# Tuning an antibody Fv against a bacterial G/U mismatch-specific DNA glycosylase

The target is a bacterial G/U mismatch-specific DNA glycosylase, a repair enzyme that removes mispaired uracil from DNA. Its site combines a loop near the N-terminus, a short helical stretch with accessible backbone, and polar and charged residues from nearby helices.

Target sequence: MLTDIIANHIEVIFCGINPGLKSSNDGFHFSGRSNRFWKVLHQSGFTPYEIEAVNDISLLDFGYGLTTAVERATSRADELSKEEFEEALKSFTSKIIKYQPKYVAFLGKAAYKAFSKKKEILWGEQPENFCGAKVWVLPNTSGLNRGFTLDSLVTYYKEFYHTVNES

Starting Fv: VH: EVQLLESGGGLVQPGGSLRLSCAASGFTISTYGMAWVRQAPGKGLEWVSLLRGGNGRTYYADSVKGRFTISRDNSKNTLFLQMNRLRVEDTAVYFCVRGRGAGVNYAALWGRGTLVTVSS VL: DIQMTQSPSTLSASVGDRVTMTCRASQTIYKLLAWYQQKPGKAPKLLIYQASTLQSGIPSRFSGSGSGTEFTLTISSLQPDDVATYYCQQYDGDDTFGLGTKVEIK

The two are predicted to dock like this:
Amino acid sequence: MLTDIIANHIEVIFCGINPGLKSSNDGFHFSGRSNRFWKVLHQSGFTPYEIEAVNDISLLDFGYGLTTAVERATSRADELSKEEFEEALKSFTSKIIKYQPKYVAFLGKAAYKAFSKKKEILWGEQPENFCGAKVWVLPNTSGLNRGFTLDSLVTYYKEFYHTVNES
Amino acid sequence: EVQLLESGGGLVQPGGSLRLSCAASGFTISTYGMAWVRQAPGKGLEWVSLLRGGNGRTYYADSVKGRFTISRDNSKNTLFLQMNRLRVEDTAVYFCVRGRGAGVNYAALWGRGTLVTVSS
Amino acid sequence: DIQMTQSPSTLSASVGDRVTMTCRASQTIYKLLAWYQQKPGKAPKLLIYQASTLQSGIPSRFSGSGSGTEFTLTISSLQPDDVATYYCQQYDGDDTFGLGTKVEIK
Repeated sequence: MLTDIIANHIEVIFCGINPGLKSSNDGFHFSGRSNRFWKVLHQSGFTPYEIEAVNDISLLDFGYGLTTAVERATSRADELSKEEFEEALKSFTSKIIKYQPKYVAFLGKAAYKAFSKKKEILWGEQPENFCGAKVWVLPNTSGLNRGFTLDSLVTYYKEFYHTVNES
Repeated sequence: EVQLLESGGGLVQPGGSLRLSCAASGFTISTYGMAWVRQAPGKGLEWVSLLRGGNGRTYYADSVKGRFTISRDNSKNTLFLQMNRLRVEDTAVYFCVRGRGAGVNYAALWGRGTLVTVSS
Repeated sequence: DIQMTQSPSTLSASVGDRVTMTCRASQTIYKLLAWYQQKPGKAPKLLIYQASTLQSGIPSRFSGSGSGTEFTLTISSLQPDDVATYYCQQYDGDDTFGLGTKVEIK
């Protein structure tokens, strides 16, 4: 299915909610044409060019990793149960302990809400660390997320970019 | 032309110090992950230290932690390795290396190396 | 601590031969493996990263395969210019290198 993009000395792990059906079938992260993730990373400064999904592994060249909270692929993230997120927490915790990234950035509120058991999650930097990593919550880049334009996504991701590269 | 050129190697007594330099040309050193990899005579390769592009976060092999310091001078486009309390087992050719981007998990570009010999 | 074992330690073959060498990890490293070529008196050169991705400028006769614990570097048709020692390196943790495979021409 979809292989995590993680390695030694990683600075940031981006954590999507779960694979979309196209990404799961293709074997590459965010390969759906409507997903804006790769464009947002480029325009916010994380990558010097827009990475094509078939070359998703090149994200490691910049010290960034990519995983999903839940492994099961769906057409919509709201198809996932609370129980699925609870099971995923153990696996995710093990990854963070092993690779010790400085930052974890959740893409959308759902995974972090489930993992933290908080009633409300605000965008941006979170007050508590996760297994030693600083936590950010950023808007989901899916084209289905009609609450955010490309420019607004880039604004949120650019704030995170400056935090990572100025600290 | 993209190049890395090491200098500063030589003969030093155990307990001594040396400072290696790596002059980079053809690219801006501060945007790339940089590292030092060493090779003892007739032996394999060992990562010594790395410095992330951008924020300059550093990592050290356990064998050198506390004795070696990696740094860069962006105005001179130069990477450094300050080596203190040198031991005989530090004898090696030291290569300056660069990643493909701000990270450096593997070495995409290598300098020619500079020999450090630690003996009395 | 991840140990990398390369085999064979020395390999002799004729020009034009298909040459294979292996790299084995003591635990899964997924696809986090690079291959380097080092000629005598020279610095290493990156051939392959991510187990199978060919570095720009490297001849297509070089290929890599494998995942998990076992990896292979293949030279489809050995050339005189390919006489070198080949090292693998994992980057899942500790960034360890193998001890190398020396390739010679008969």

None of these binders has been made or assayed, so all structures and effects on binding are computed predictions.

Binder residues carry H: for the heavy chain or L: for the light chain, and target residues have no prefix. Numbering runs sequentially along each chain and follows no antibody scheme. Each variant is compared with its parent, the best design so far.

At the start, CDR-H2 meets H9, E11 and the C-terminal helix around N165. CDR-H3 gathers around D61 and reaches N8, while the light chain covers A7, N8, H9, I57, K98 and Y99.

## Along the target's N-terminal loop

With H:N105->F in CDR-H3, predicted affinity falls sharply. The parent's asparagine hydrogen-bonds to the backbone of N8, whereas the variant cannot be placed reliably on the target. Phenylalanine cannot make that bond, and its ring may be too large for the space.

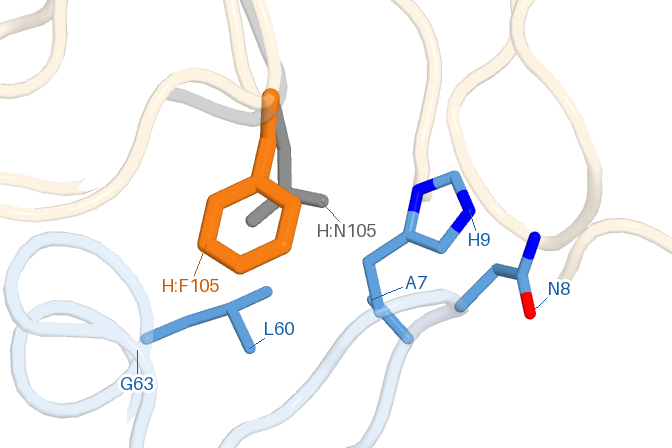
H:N105->F near A7, N8 and H9, with the old side chain in gray, the new one in orange and target residues in blue. Throughout, dashed lines are the polar contacts of just the one model drawn; the text goes by what most predictions agree on, which may be fewer bonds.

With L:Y30->H in CDR-L1, predicted affinity rises, and this variant becomes the parent. Tyrosine only grazes K98 and Y99, while histidine rests against T3. The smaller ring seems to find a more useful partner, enough to outweigh the loss of packing between L:D92 and Y99.

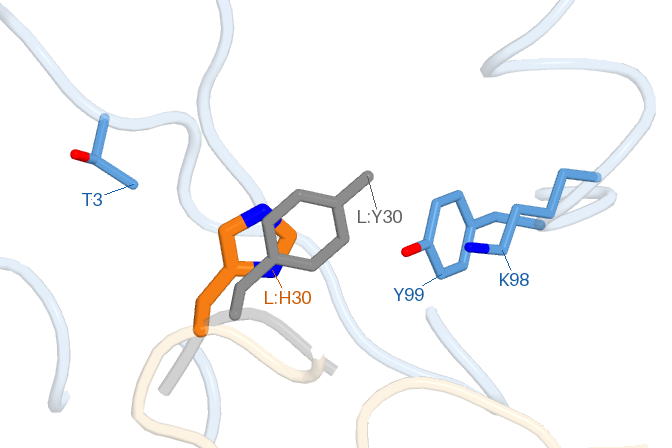
L:Y30->H with target residues T3, K98 and Y99.

## Heavy-chain loops at E11, D61 and H9

Predicted affinity falls with H:N55->H in CDR-H2. Asparagine links E11 and the V164 backbone through hydrogen bonds and lies against N165. Histidine bonds to the backbone of V164 and N165 and extends to E166, but lets go of E11. Elsewhere, H:R52 gains a salt bridge to E11, H:R57 bonds to the Q100 backbone, and H:A102 leaves F62. The added contacts apparently do not repay the losses.

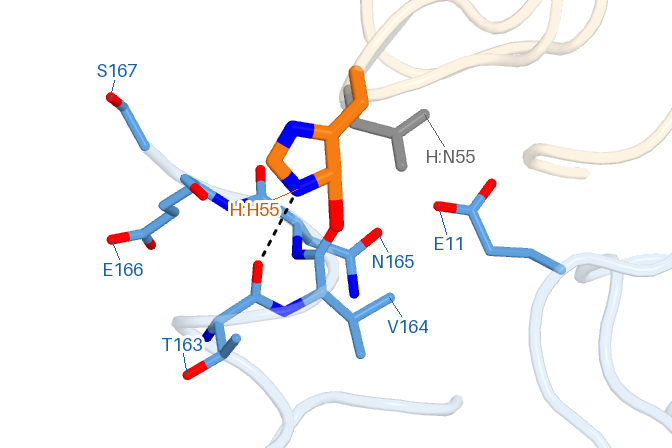
H:N55->H beside E11, V164, N165 and E166.

For H:N55->K, predicted affinity also falls. Lysine could in principle pair with E11, but it lies along E166 and S167 and keeps none of the asparagine's hydrogen bonds. H:R52 loses its bond to Y64 as well. The side chain may simply be too long to link the original partners.

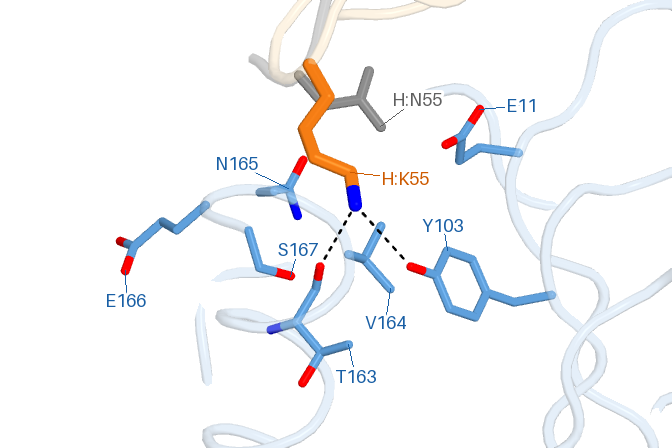
H:N55->K with E11 and the stretch from T163 to S167.

In CDR-H3, H:A102->V brings a large fall in predicted affinity. Alanine pairs its backbone with that of D61 and touches F62, but valine yields no trustworthy model of the complex. Backbone pairing requires a close approach, which a side chain branched at the beta carbon plausibly obstructs.

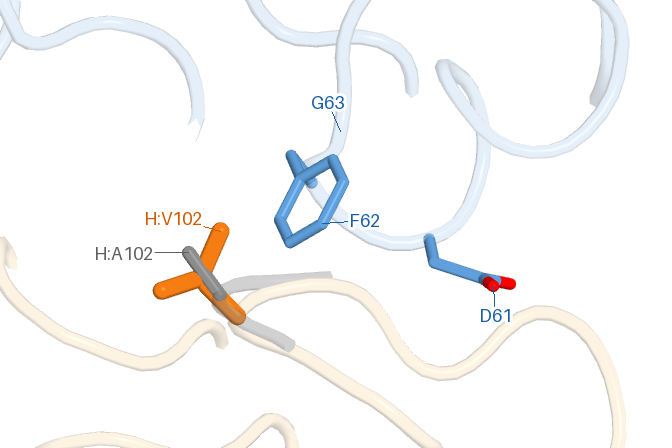
H:A102->V next to D61, F62 and G63.

Back in CDR-H2, predicted affinity falls steeply with H:Y59->Q. Tyrosine lies against H9, and glutamine keeps that contact while adding a hydrogen bond. However, H:N55 comes away from N165 and H:A102 from F62. A broad aromatic face may support H9 better than a flexible amide, though the contacts hardly explain the size of the fall.

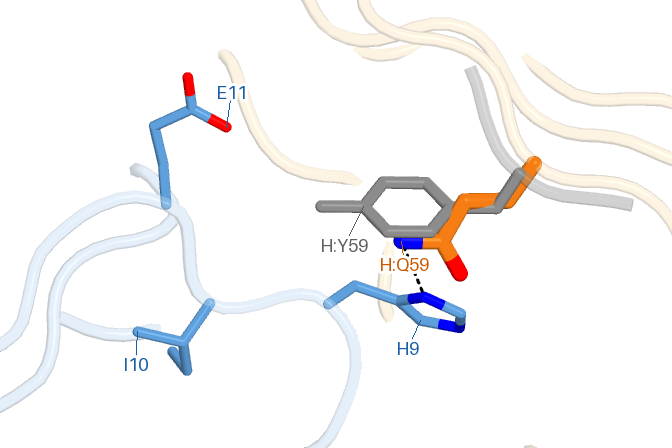
H:Y59->Q alongside H9, I10 and E11.

H:R57->P sends predicted affinity far below the parent's. Arginine forms a salt bridge with E11 and leans on K102, while the proline variant has no dependable bound arrangement. Proline removes the charge and restricts the backbone, and either change could unsettle CDR-H2.

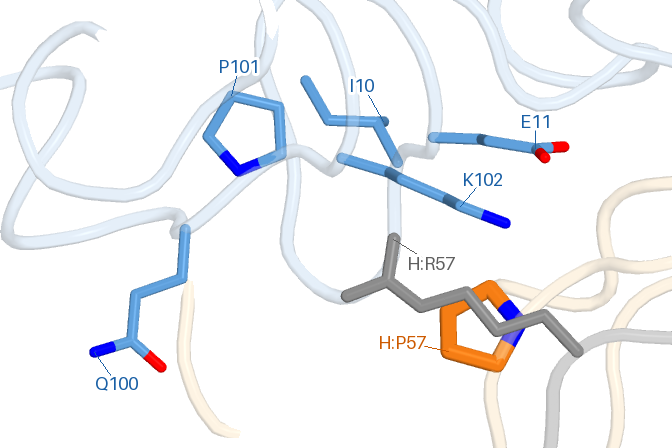
H:R57->P near E11, Q100 and K102.

With H:N55->D, predicted affinity falls. Aspartate has nearly the shape of asparagine, but its charged side chain cannot donate hydrogen bonds. The links to E11 and V164 disappear, a negative charge now sits close to E11, and H:R52 loses Y64. This suggests that the amide's chemistry matters beyond its size.

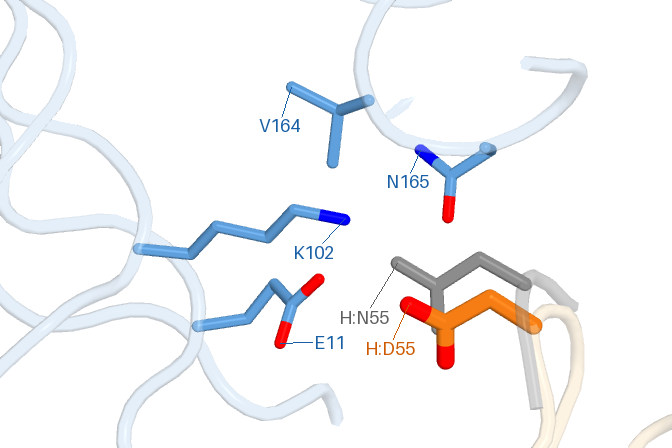
H:N55->D among E11, K102, V164 and N165.

Removing the side chain through H:N55->G lowers predicted affinity too. Glycine retains only faint contact with N165 and S167. All four replacements lose the hydrogen bond to E11, so the likeliest advantage of asparagine is that it holds E11 and the V164 backbone at once.

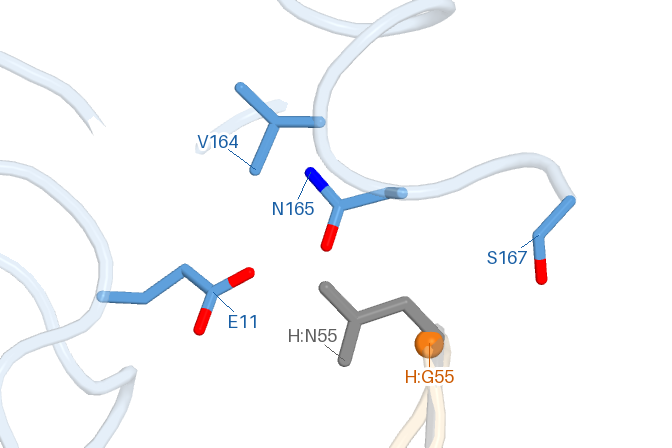
H:N55->G with E11, V164, N165 and S167.

## CDR-L3 and CDR-H3 around N8

L:Y91->N leaves predicted affinity about level, and the parent is kept. Both residues bond to N8 backbone to backbone, which probably explains why the ring is dispensable. Other contacts are reshuffled: H:V104 meets H9 and L:Q50 bonds to the I57 backbone, while H:Y106 loses its bond to D61 and L:D92 its backbone bond to N8. Such exchanges appear to cancel out.

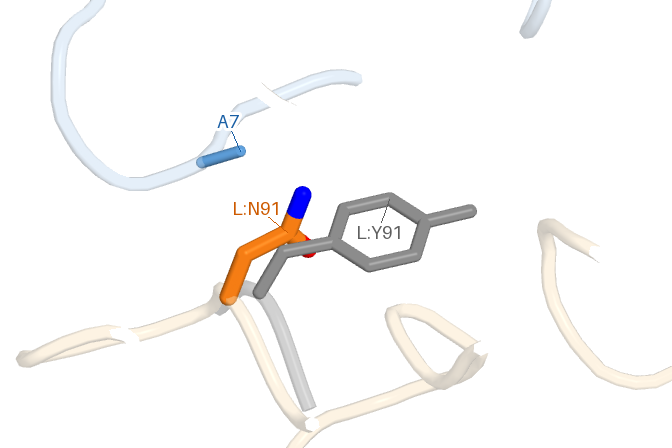
L:Y91->N beside target residue A7.

Predicted affinity falls for H:N105->S. Serine only brushes N8 and seems too short to reproduce the asparagine's bond to its backbone. L:D92 regains Y99 and the L:G93 backbone bonds to N8, without making up the difference. Together with the phenylalanine variant, this points to a need for a polar side chain of the proper reach.

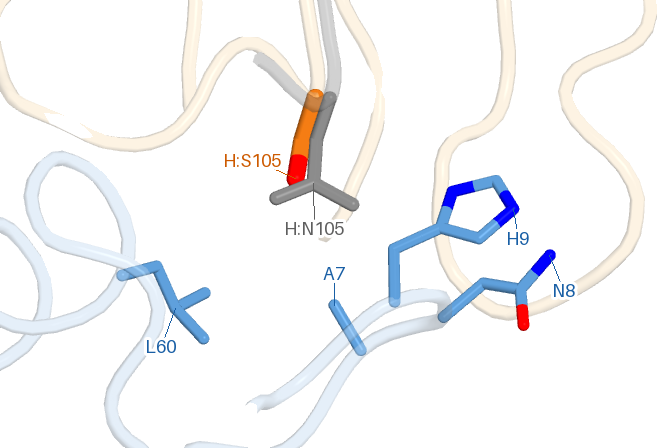
H:N105->S near A7, N8, H9 and L60.

## The CDR-H3 tip at D61 and F62

Predicted affinity rises for H:G103->A, which joins L:Y30->H in the parent. The backbone bond to D61 persists, and the new methyl group settles against D61 and F62. Elsewhere, H:R52 gains a salt bridge to E11, L:D92 meets Y99 and L:G93 bonds to N8, while L:D95 loses its bond to H9. Each of those distant gains also occurs in a variant that does worse, so the local packing is the more persuasive explanation. Alanine may also stiffen the loop.

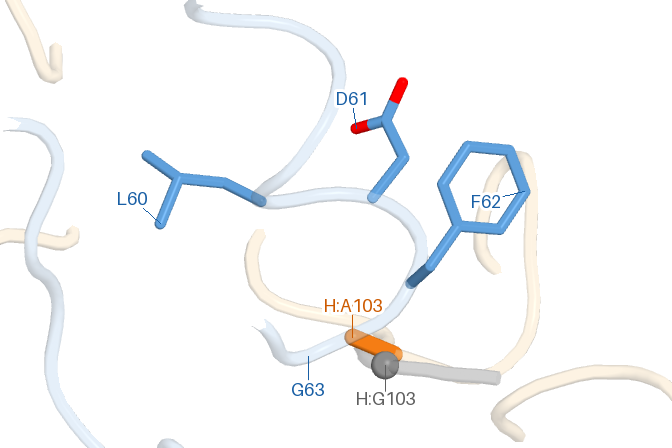
H:G103->A with L60, D61, F62 and G63.

H:A103->D makes little difference to predicted affinity, so alanine stays. Aspartate preserves the backbone bond and the contact with F62, shifting its other packing from D61 to G63. The position apparently tolerates a short acidic side chain even with D61 nearby.

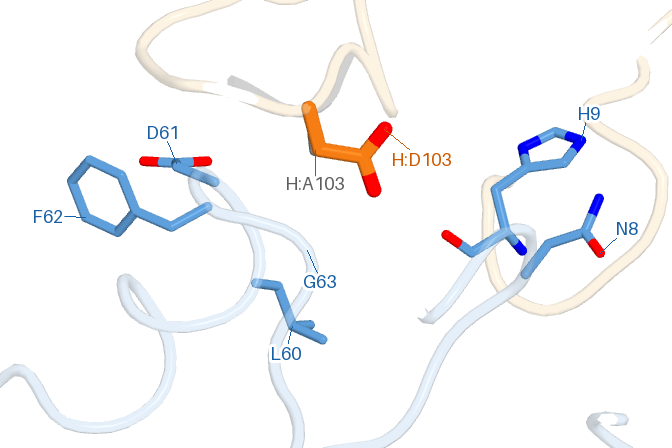
H:A103->D near H9, D61, F62 and G63.

With H:A103->I, predicted affinity falls a long way. No credible complex emerges to compare with alanine's backbone bond and packing. Since aspartate fits, the likely problem is isoleucine's bulky, beta-branched shape, echoing valine at the neighbouring position.

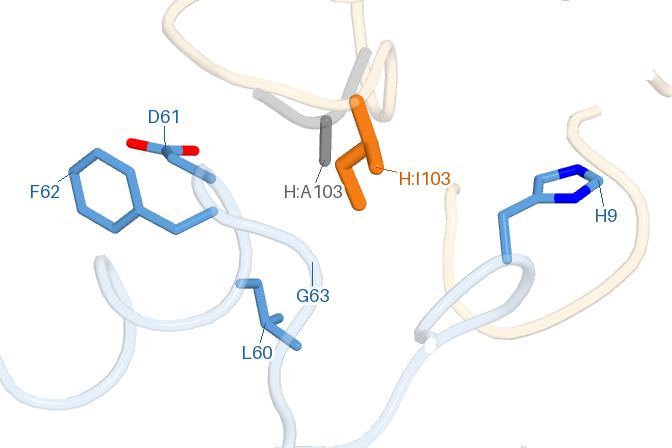
H:A103->I beside H9 and the stretch from L60 to G63.

## The charged side chains of K98 and D61

In CDR-L3, L:G93->H raises predicted affinity and is carried forward. Glycine's backbone bond to N8 gives way to histidine packing against K98. Nearby, L:D95 gains hydrogen bonds to N8 and H9 and presses against N8, while L:D94 loses its bond to N8. The benefit may come from the ring covering part of the long lysine side chain, from the rearranged loop contacts, or from both.

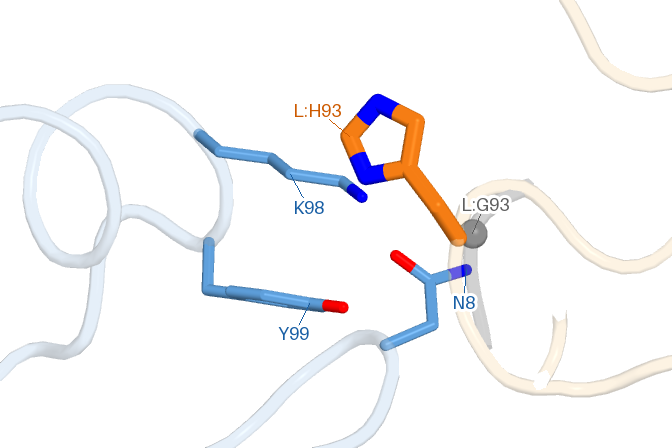
L:G93->H with N8, K98 and Y99.

Predicted affinity holds roughly steady with H:R100->L in CDR-H3, and the mutation is not kept. Leucine still lies against D61 but cannot form arginine's salt bridge. Packing may be the main contribution here, since a surface ion pair often does little more than repay the cost of displacing water.

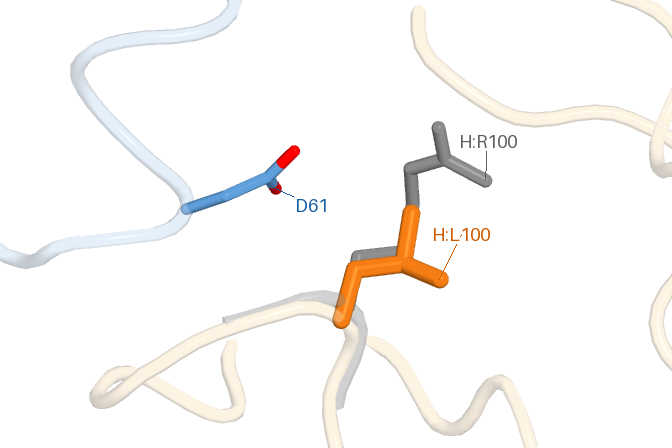
H:R100->L next to D61.

For L:Q27->E in CDR-L1, predicted affinity is essentially unchanged, and the parent stands. Glutamine scarcely reaches K98, whereas glutamate forms a salt bridge with it, and H:L50 also gains contact with H9. Pairing flexible charges at what is probably an exposed edge seems to add little.

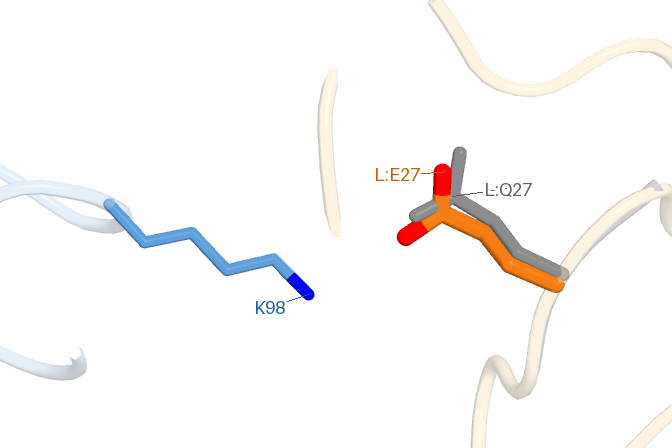
L:Q27->E next to K98.

## The whole interface

The best design combines L:Y30->H, H:G103->A and L:G93->H, and its predicted affinity is far above that of the starting Fv. Its interface is modelled with confidence.

Final Fv: VH: EVQLLESGGGLVQPGGSLRLSCAASGFTISTYGMAWVRQAPGKGLEWVSLLRGGNGRTYYADSVKGRFTISRDNSKNTLFLQMNRLRVEDTAVYFCVRGRGAAVNYAALWGRGTLVTVSS VL: DIQMTQSPSTLSASVGDRVTMTCRASQTIHKLLAWYQQKPGKAPKLLIYQASTLQSGIPSRFSGSGSGTEFTLTISSLQPDDVATYYCQQYDHDDTFGLGTKVEIK

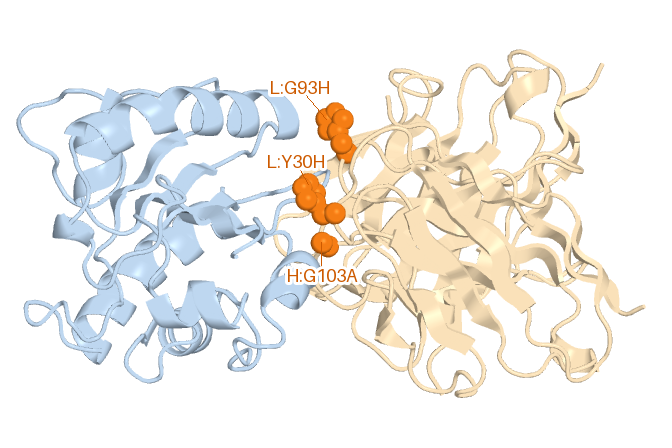
The final complex, with the target in pale blue, the binder in pale orange and side chains that differ from the start as orange spheres.

The predictions favor a polar network around E11, built from H:R52, H:N55 and H:R57, with an aromatic H:Y59 against H9. Asparagine is preferred at both H:55 and H:105, where its short amide reaches the target's backbone. At the CDR-H3 tip, they favor small residues whose backbones pair with D61: alanine at H:102, and alanine or aspartate at H:103. On the light chain, histidines suit L:30 against T3 and L:93 against K98. L:D92 and L:D95 hold N8 and nearby residues in the model, although they, like H:R52, are never varied.

The changes to avoid, according to the predictions, are beta-branched residues at H:102 and H:103, proline at H:57, glutamine at H:59, and replacements that break the asparagines' hydrogen bonds. There is more freedom at L:91, H:100 and L:27, where removing a ring, removing a salt bridge and adding one, respectively, leave predicted affinity about the same.